User: My target is a HerA helicase barrel domain-containing protein from Chlorobiales, possibly just one domain of it: MLGKTQHIGEVVSSNTVSFSAVIPDSSSAQAVLPVQFGDLIKVETESVFAYAVVYYIEHAPTDSHRKVFPHGRTKDELRREMPQVFELIQTSFHALMVGYEQNNFLRQGLPPQPPGLHDFVFHTTSEEQKAFFDKGFSYLRIFMNSKDVQPDELLVSFLRKYFSIIEKRKLVAIGKELSYLVDDDHRRLEQILERIFD

The starting nanobody, numbered sequentially along its chain, is: QVQLQESGGGVVGPGGSLRLACAFSGRTSLILAIAWFRQTPGEERDFVAAIYRYVKIISYGDFVEGRFTITRDNAKNTVNLQMNFLKPEDTADYYCAAELFKSRPGQYDYWGQGTQVTVSS

Modelled complex:
């Protein structure tokens, strides 16, 4: 089963508004991580599919008491010659919940319950992304109001990543929504829009 | 707040070309889109073309049929309408208009005074 075995993370902490997850087994030693800042992702829970946006990614030792030692080798060399060094490294990510699907109804907002520990995280498909964006963009205010989020950076990264699949009329609506979100700070709005649409 | 000034209108023979310019000034950071409309006396305004400042979107009215091109000149704060292969049916007053970020979708709150285009038969 393609979707069953291709999770991009497993939830290790969760609350009403956000969760963190760990990328599967570092022994794969992949050159490209499956998760990027600003990704729209989904979590399969017992009752719903929760939709979330990645706002933080961290590479750190698997054990907080261990040090990472420099080897003076390229990562390709390490993968070939010392792959075990990647077993000592854990990559985790944090995501803000922006929607959920329950009983075949897609909603934007917080799911009724947060993702469970050990729930699997998946990429969204282009069809899922389009369906989610068809519901609107009011959830962008969550980026602006959340602690530990750099809201302008997240807005730019998220919208820049997905603007090619967003319908033309909705791109105009996003510009208007951002105008409200920055409380008429026109310089901030200009800077954000220029970075999204450059 | 926002001021629009059209120029470039005139008289041309069928199949000819004209280039209209819409200069915008004032609080231009408020502008989301600049559009061209045209109107003949006694009729409603027809949408000609629109260009969005930040969102890279251009739209044309159906009657344009690839004959007109809207462009933006950031250095001059102008939006230009290159009109080629002009027909007598294109004879009208041409207006530029601005949609602001705070405008309702498709609502143009600021208008220029217009420039006359006449295509003589």
């Amino acid at each position: 089963m393609l979707g069953k075995t291709q999770h991009i993370g497993e939830v290790v902490s969760s609350n009403t508004v956000s969760f963190s997850a760990v990328i599967p087994d570092s022994s794969s030693a992949q050159a490209v991580l499956p998760v990027q800042f600003g990704d729209l992702i989904k979590v399969e829970t017992e009752s719903v599919f929760a939709y979330a946006v990645v706002y933080y990614i961290e590479h750190a030792p698997t054990d907080s008491h261990r040090k990472v030692f420099p080897h003076g080798r390229t990562k390709d060399e390490l993968r070939r010659e010392m792959p075990q060094v990647f077993e000592l490294i854990q990559t985790s990510f944090h995501a803000l919940m922006v929607g959920y699907e329950q009983n075949n109804f897609l909603r934007q907002g917080l799911p009724p319950q947060p993702p469970g520990l050990h729930d699997f995280v998946f990429h969204t498909t282009s069809e899922e992304q389009k369906a989610f964006f068809d519901k609107g963009f009011s959830y962008l205010r969550i980026f602006m109001n959340s602690k530990d989020v750099q809201p302008d950076e997240l807005l730019v990264s998220f919208l820049r990543k997905y603007f090619s699949i967003i319908e033309k009329r909705k791109l105009v609506a996003i510009g208007k929504e951002l105008s409200y979100l920055v409380d008429d700070d026109h310089r901030r709005l200009e800077q954000i829009l220029e970075r999204i649409f450059d | 707040q926002v001021q629009l000034q059209e120029s470039g209108g005139g008289v041309v023979g069928p199949g000819g070309s004209l280039r209209l310019a819409c200069a915008f000034s004032g609080r231009t950071s408020l502008i989301l889109a600049i559009a061209w409309f045209r109107q003949t006396p006694g009729e409603e305004r027809d949408f000609v073309a629109a260009i969005y400042r930040y969102v890279k979107i251009i739209s044309y009215g159906d009657f344009v049929e690839g004959r007109f091109t809207i462009t933006r000149d950031n250095a001059k704060n102008t939006v230009n309408l290159q009109m080629n292969f002009l027909k007598p049916e294109d004879t009208a007053d041409y207006y530029c208009a601005a949609e602001l970020f705070k405008s309702r979708p498709g609502q143009y709150d600021y208008w220029g005074q217009g420039t006359q285009v006449t295509v003589s038969s």

How does it sit?

Expert: All structures and binding outcomes here are computed, and none is measured. The nanobody lies against a mostly helical patch. In CDR1, S29 touches target E190, L30 meets H186, and L32 rests on K176. In CDR2, Y52 covers target V172, Y54 meets L193 and E194, V55 contacts L171 and F197, and I57 lies against K168.

In CDR3, E99 forms a salt bridge with target K176, which also makes backbone hydrogen bonds with L100, F101 and S103. The F101 ring packs against target G175, S179, L189 and L193, while K102 touches Y180 and pairs with D184.

User: Rate the nanobody mutations R27N/S29L as positive, negative or null for affinity.

Expert: Positive, by prediction, so the pair becomes the running best. R27 only grazes target H186, and N27 has no lasting contact. Serine 29 touches only target E190, whereas leucine reaches H186 too. The larger nonpolar side chain plausibly buries more surface, but neither mutation is tested alone.

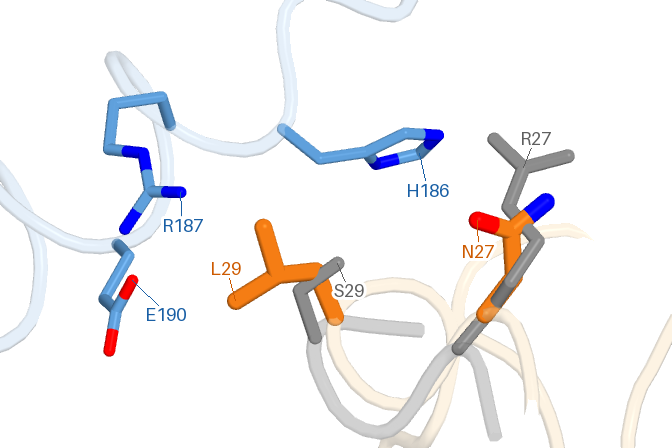
S29L and R27N near target H186, R187 and E190, with old side chains gray, new ones orange and target residues blue. These views use one predicted model apiece and draw its polar contacts as dashes; the text counts only contacts that most of the models share.

User: Classify the effect of Y52F/S103R on affinity: enhancing, neutral or detrimental?

Expert: Strongly detrimental in the model, so the pair is dropped. In the running best, Y52 rests on target V172 and S103 makes a backbone hydrogen bond to K176. The variant has no reliable placement. It loses a hydroxyl and puts a positive charge near a lysine, and this round cannot separate the two effects.

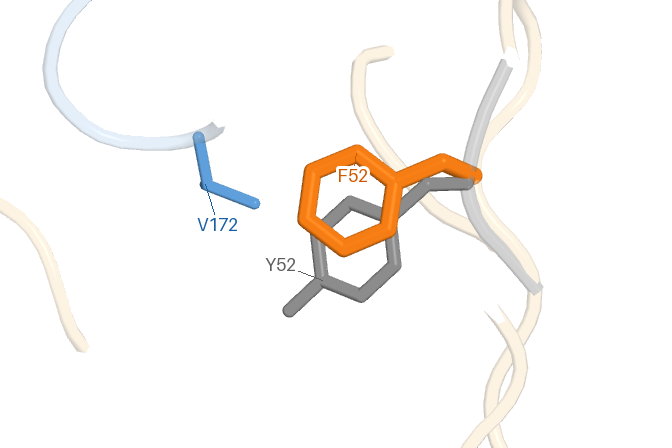
Y52F beside target V172, overlaid on the earlier pose.

User: Does L32D push affinity up or down?

Expert: Up, the prediction says, and it joins the running best. Leucine merely packs against target K176, while aspartate forms a salt bridge with it, alongside the one from E99. Nanobody P105 now touches K176 too. This mutation comes alone, so the gain is its own, probably because a carboxylate complements the lysine's charge.

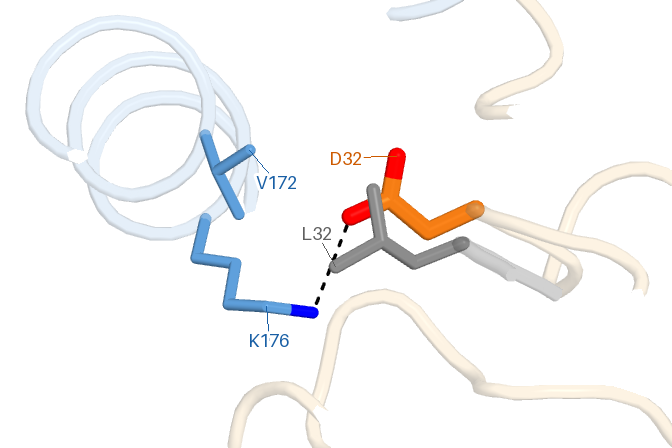
L32D with target V172 and K176.

User: Say whether I57L/R104P raises binding.

Expert: It does in the model, and both mutations carry forward. The local contacts look unchanged: position 57 still packs against target K168, and 104 still just brushes K176. The additions are elsewhere in CDR2, where Y54 reaches target F197, V55 reaches V172, and K56 gains a backbone hydrogen bond to K168. Leucine may seat that loop better, or proline may stiffen CDR3 while removing a positive charge near K176.

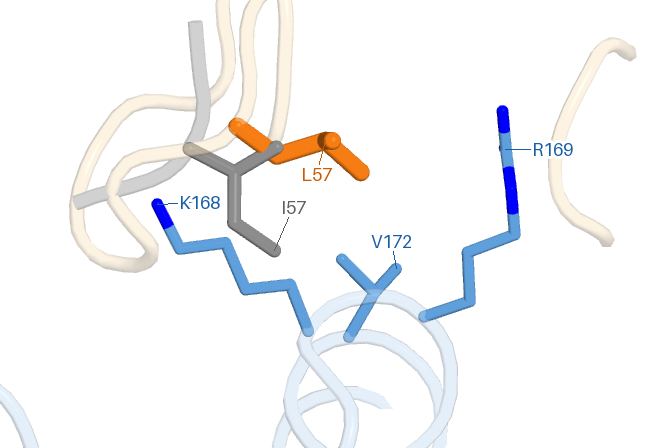
I57L with target K168, R169 and V172.

User: Should I expect L30T/Y52L to boost binding?

Expert: No, expect a steep decline, which leaves the running best in place. L30 normally lies against target H186 and Y52 against V172, but this variant cannot be positioned with confidence. Both replacements are smaller, so lost surface coverage is a possible cause.

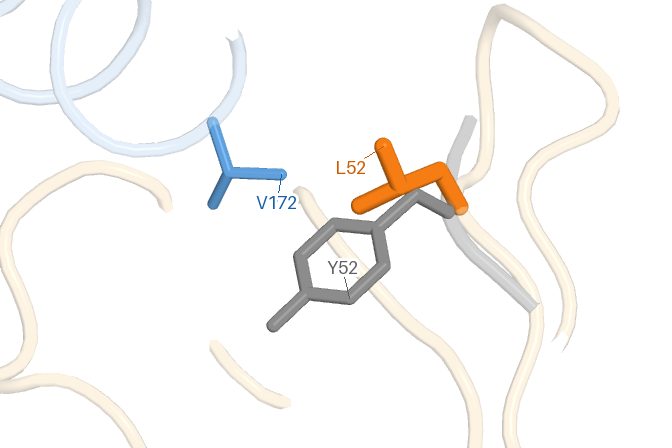
Y52L beside target V172, overlaid on the earlier pose.

User: How would you rate Y52W/E99L for affinity?

Expert: Very negative, most likely, and it is set aside. No dependable pose emerges. Leucine cannot keep E99's salt bridge with target K176, and tryptophan puts a bulkier ring where tyrosine meets V172. Either could account for the result.

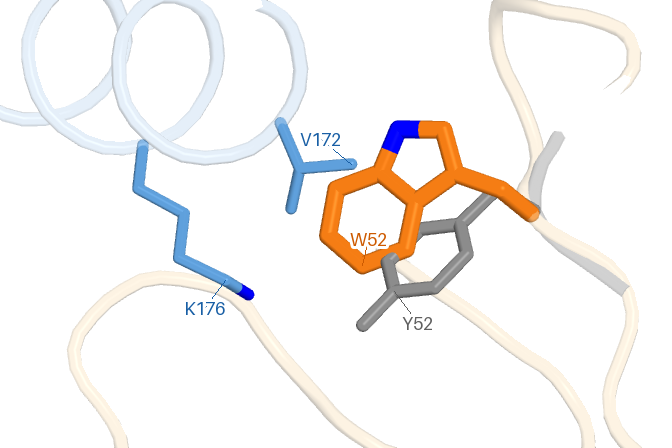
Y52W near target V172 and K176, overlaid on the earlier pose.

User: Is L29I/V55K enhancing, neutral or detrimental?

Expert: Detrimental by a wide predicted margin, so the running best stays. L29 contacts target H186 and E190, while V55 nestles among K168, L171, V172 and F197. The variant's placement is uncertain. A lysine seems ill suited to that largely nonpolar patch, though the altered branching at 29 may also matter.

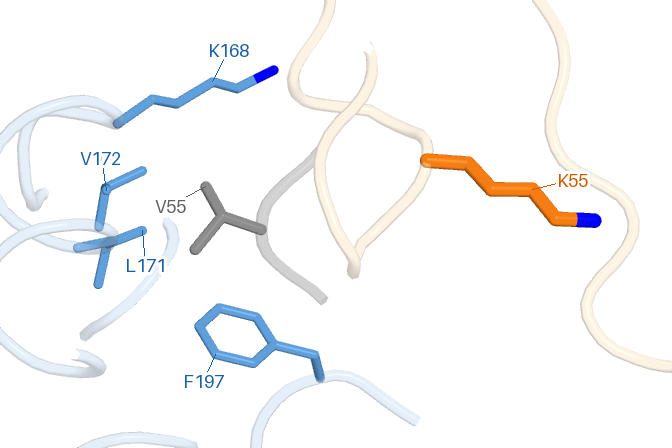
V55K among target K168, L171, V172 and F197, overlaid on the earlier pose.

User: Which way does K56Y move affinity?

Expert: Neither way, the model suggests, and K56 is retained. Tyrosine keeps the backbone hydrogen bond to target K168, as fits a contact that needs no particular side chain. Nanobody Y54 loses its contact with target F197, at no evident cost.

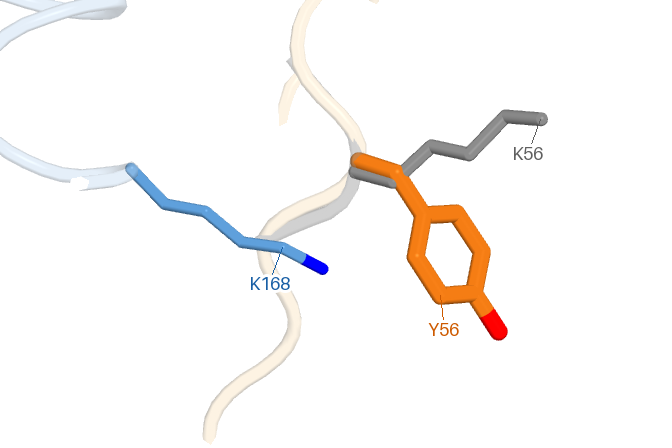
K56Y beside target K168.

User: Tell me whether V55L/F101G raises binding.

Expert: It doesn't; predicted binding falls sharply, and the pair is discarded. There is no trustworthy pose to inspect. Glycine removes the whole ring that lies on target G175, S179, L189 and L193, while leucine lengthens the side chain facing L171 and F197. Losing the ring looks costly, but its share is unknown.

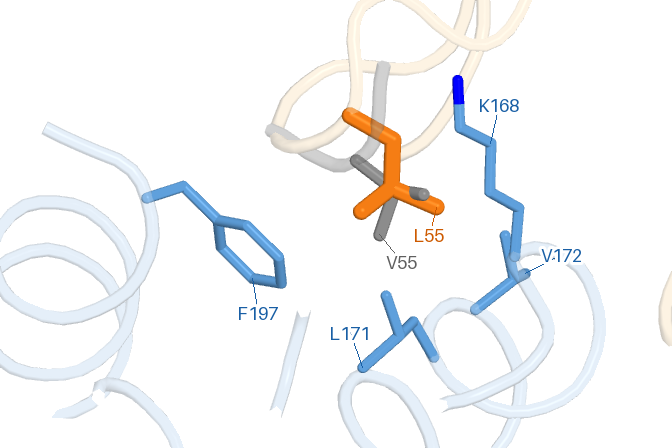
V55L among target K168, L171, V172 and F197, overlaid on the earlier pose.

User: Should I expect a boost from Y52F alone?

Expert: No, a large decline is predicted, so tyrosine stays. Phenylalanine still packs against target V172, and the contacts do not explain the loss. The only chemical difference is the hydroxyl, which may support the loop's shape or a polar interaction. This mutation could also be enough to explain the earlier Y52F/S103R result.

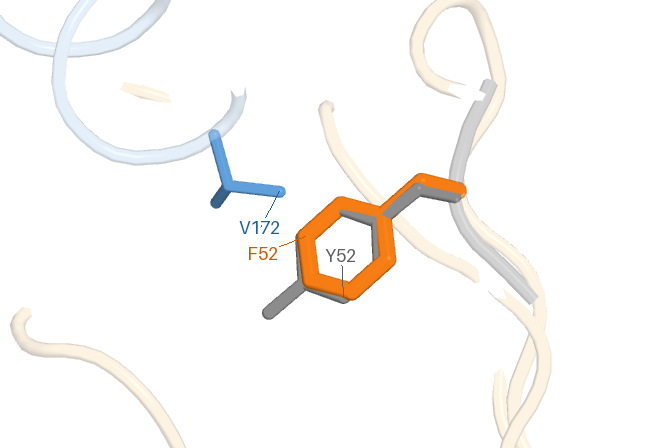
Y52F beside target V172.

User: Rate V55E/F101W: positive, negative or null?

Expert: Heavily negative, as modelled, and the running best is unchanged. The variant finds no convincing position. Glutamate brings charge to valine's seat by target L171 and F197, and tryptophan may be too large for phenylalanine's space over G175 and L189. Neither explanation is isolated.

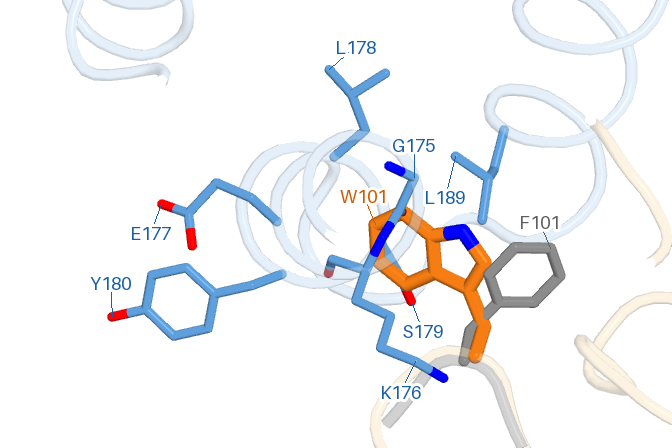
F101W near target G175, K176, S179 and L189, overlaid on the earlier pose.

User: How would you classify Y52L/K102L?

Expert: Markedly detrimental to predicted affinity, so it is not kept. The pose becomes unreliable. Leucine at 102 cannot form the salt bridge with target D184, but the variant also loses the tyrosine on V172. Given that position's sensitivity, the bridge's worth remains unclear.

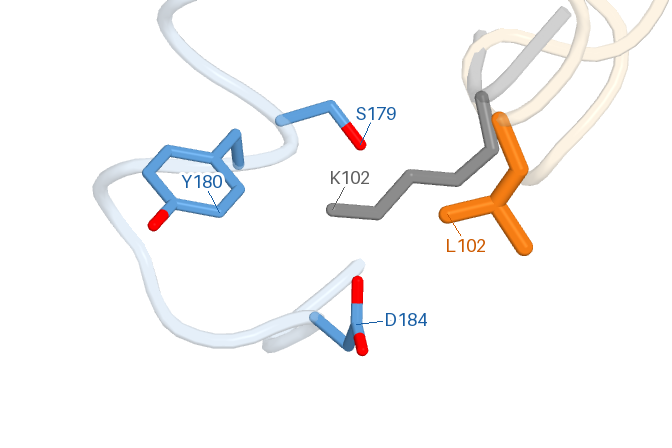
K102L near target S179, Y180 and D184, overlaid on the earlier pose.

User: I'd welcome your view on whether Y54K pushes affinity up or down.

Expert: Far down, according to the model, and Y54 remains. Its ring spans target L193, E194 and F197, whereas the lysine variant has no secure placement. Lysine might seem a good partner for E194, but this single mutation suggests that broad packing against the nonpolar neighbors matters more.

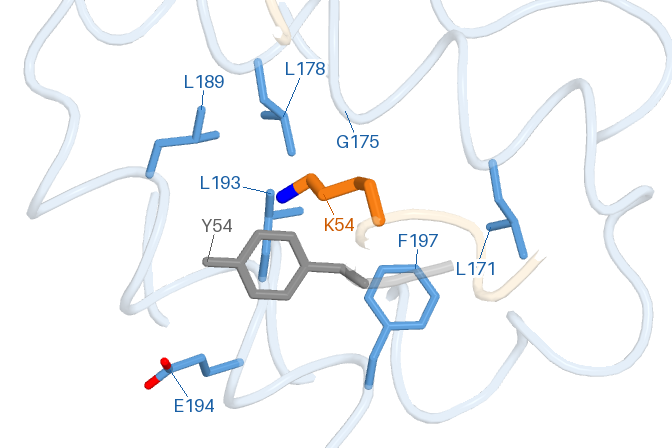
Y54K near target L193, E194 and F197, overlaid on the earlier pose.

User: Does K56E raise binding?

Expert: It doesn't; predicted binding is about flat, and the running best keeps lysine. The backbone hydrogen bond to target K168 survives the charge reversal. With lysine, tyrosine and glutamate all faring alike, this side chain probably contributes little.

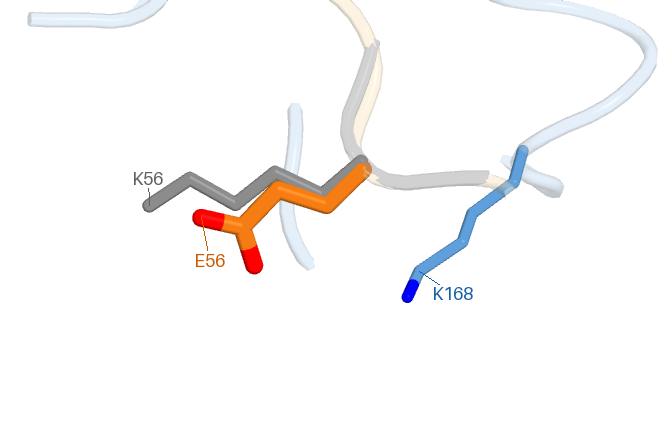
K56E beside target K168.

User: Is Y52L/K102R likely to boost binding?

Expert: No, expect a large drop, and neither mutation is adopted. Arginine could in principle preserve the salt bridge with target D184, but no firm pose shows whether it does. Y52L, facing target V172, appears with three different partners and fares badly each time, which makes it the likelier cause.

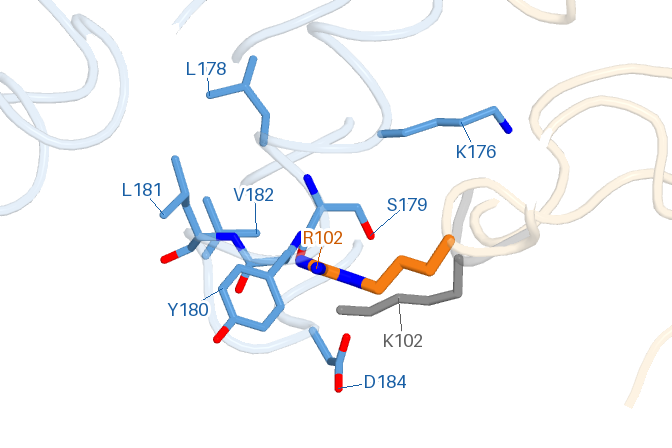
K102R near target S179, Y180 and D184, overlaid on the earlier pose.

User: What rating does Y54S/V55I get for affinity?

Expert: Strongly negative, by prediction, so the running best stands. The variant's position is unresolved. Serine gives up the ring on target L193, E194 and F197, and isoleucine adds bulk beside L171 and V172. Ring loss would agree with Y54K, though isoleucine may contribute.

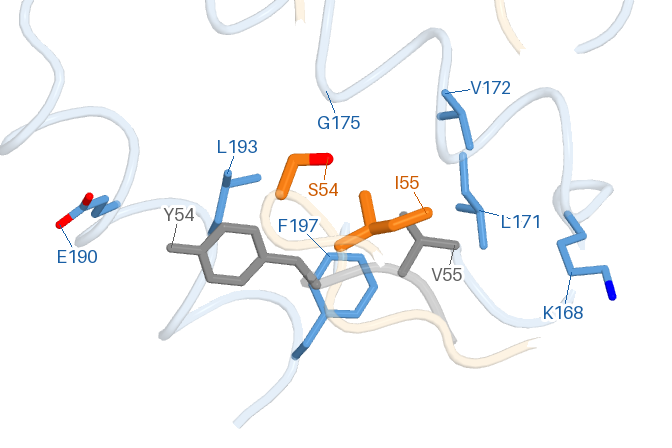
Y54S and V55I near target L171, V172, L193 and F197.

User: Which design comes out best overall, and what does this target want?

Expert: The best carries R27N/S29L/L32D/I57L/R104P, has a confidently modelled interface, and is predicted to bind far better than the start: QVQLQESGGGVVGPGGSLRLACAFSGNTLLIDAIAWFRQTPGEERDFVAAIYRYVKLISYGDFVEGRFTITRDNAKNTVNLQMNFLKPEDTADYYCAAELFKSPPGQYDYWGQGTQVTVSS

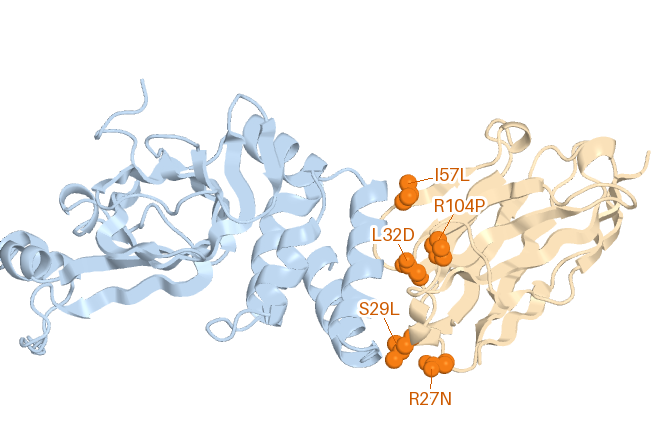
The final complex, with the target pale blue, the nanobody pale orange and side chains that differ from the start as orange spheres.

The predictions favor surrounding target K176 with acidic side chains at nanobody 32 and 99, plus backbone hydrogen bonds from CDR3. Aspartate at 32 is the one gain traced to a single mutation. They also favor tyrosine at 52, against target V172, and at 54, across L193, E194 and F197.

The favored design has compact V55 by target L171 and F197, aromatic F101 over G175 and L189, positive K102 opposite D184, and nonpolar L30 on H186. These residues and E99 are changed only in pairs, so their individual importance is less certain. Leucines at 29 and 57, touching target H186 and K168 respectively, likewise arrive with partners, N27 and P104. Position 56 binds through its backbone and tolerates varied side chains.

The predictions argue against replacing Y52, even with phenylalanine, and against trading the Y54 ring for lysine. More tentatively, they disfavor charge or extra bulk at 55 and a much smaller or larger side chain at 101.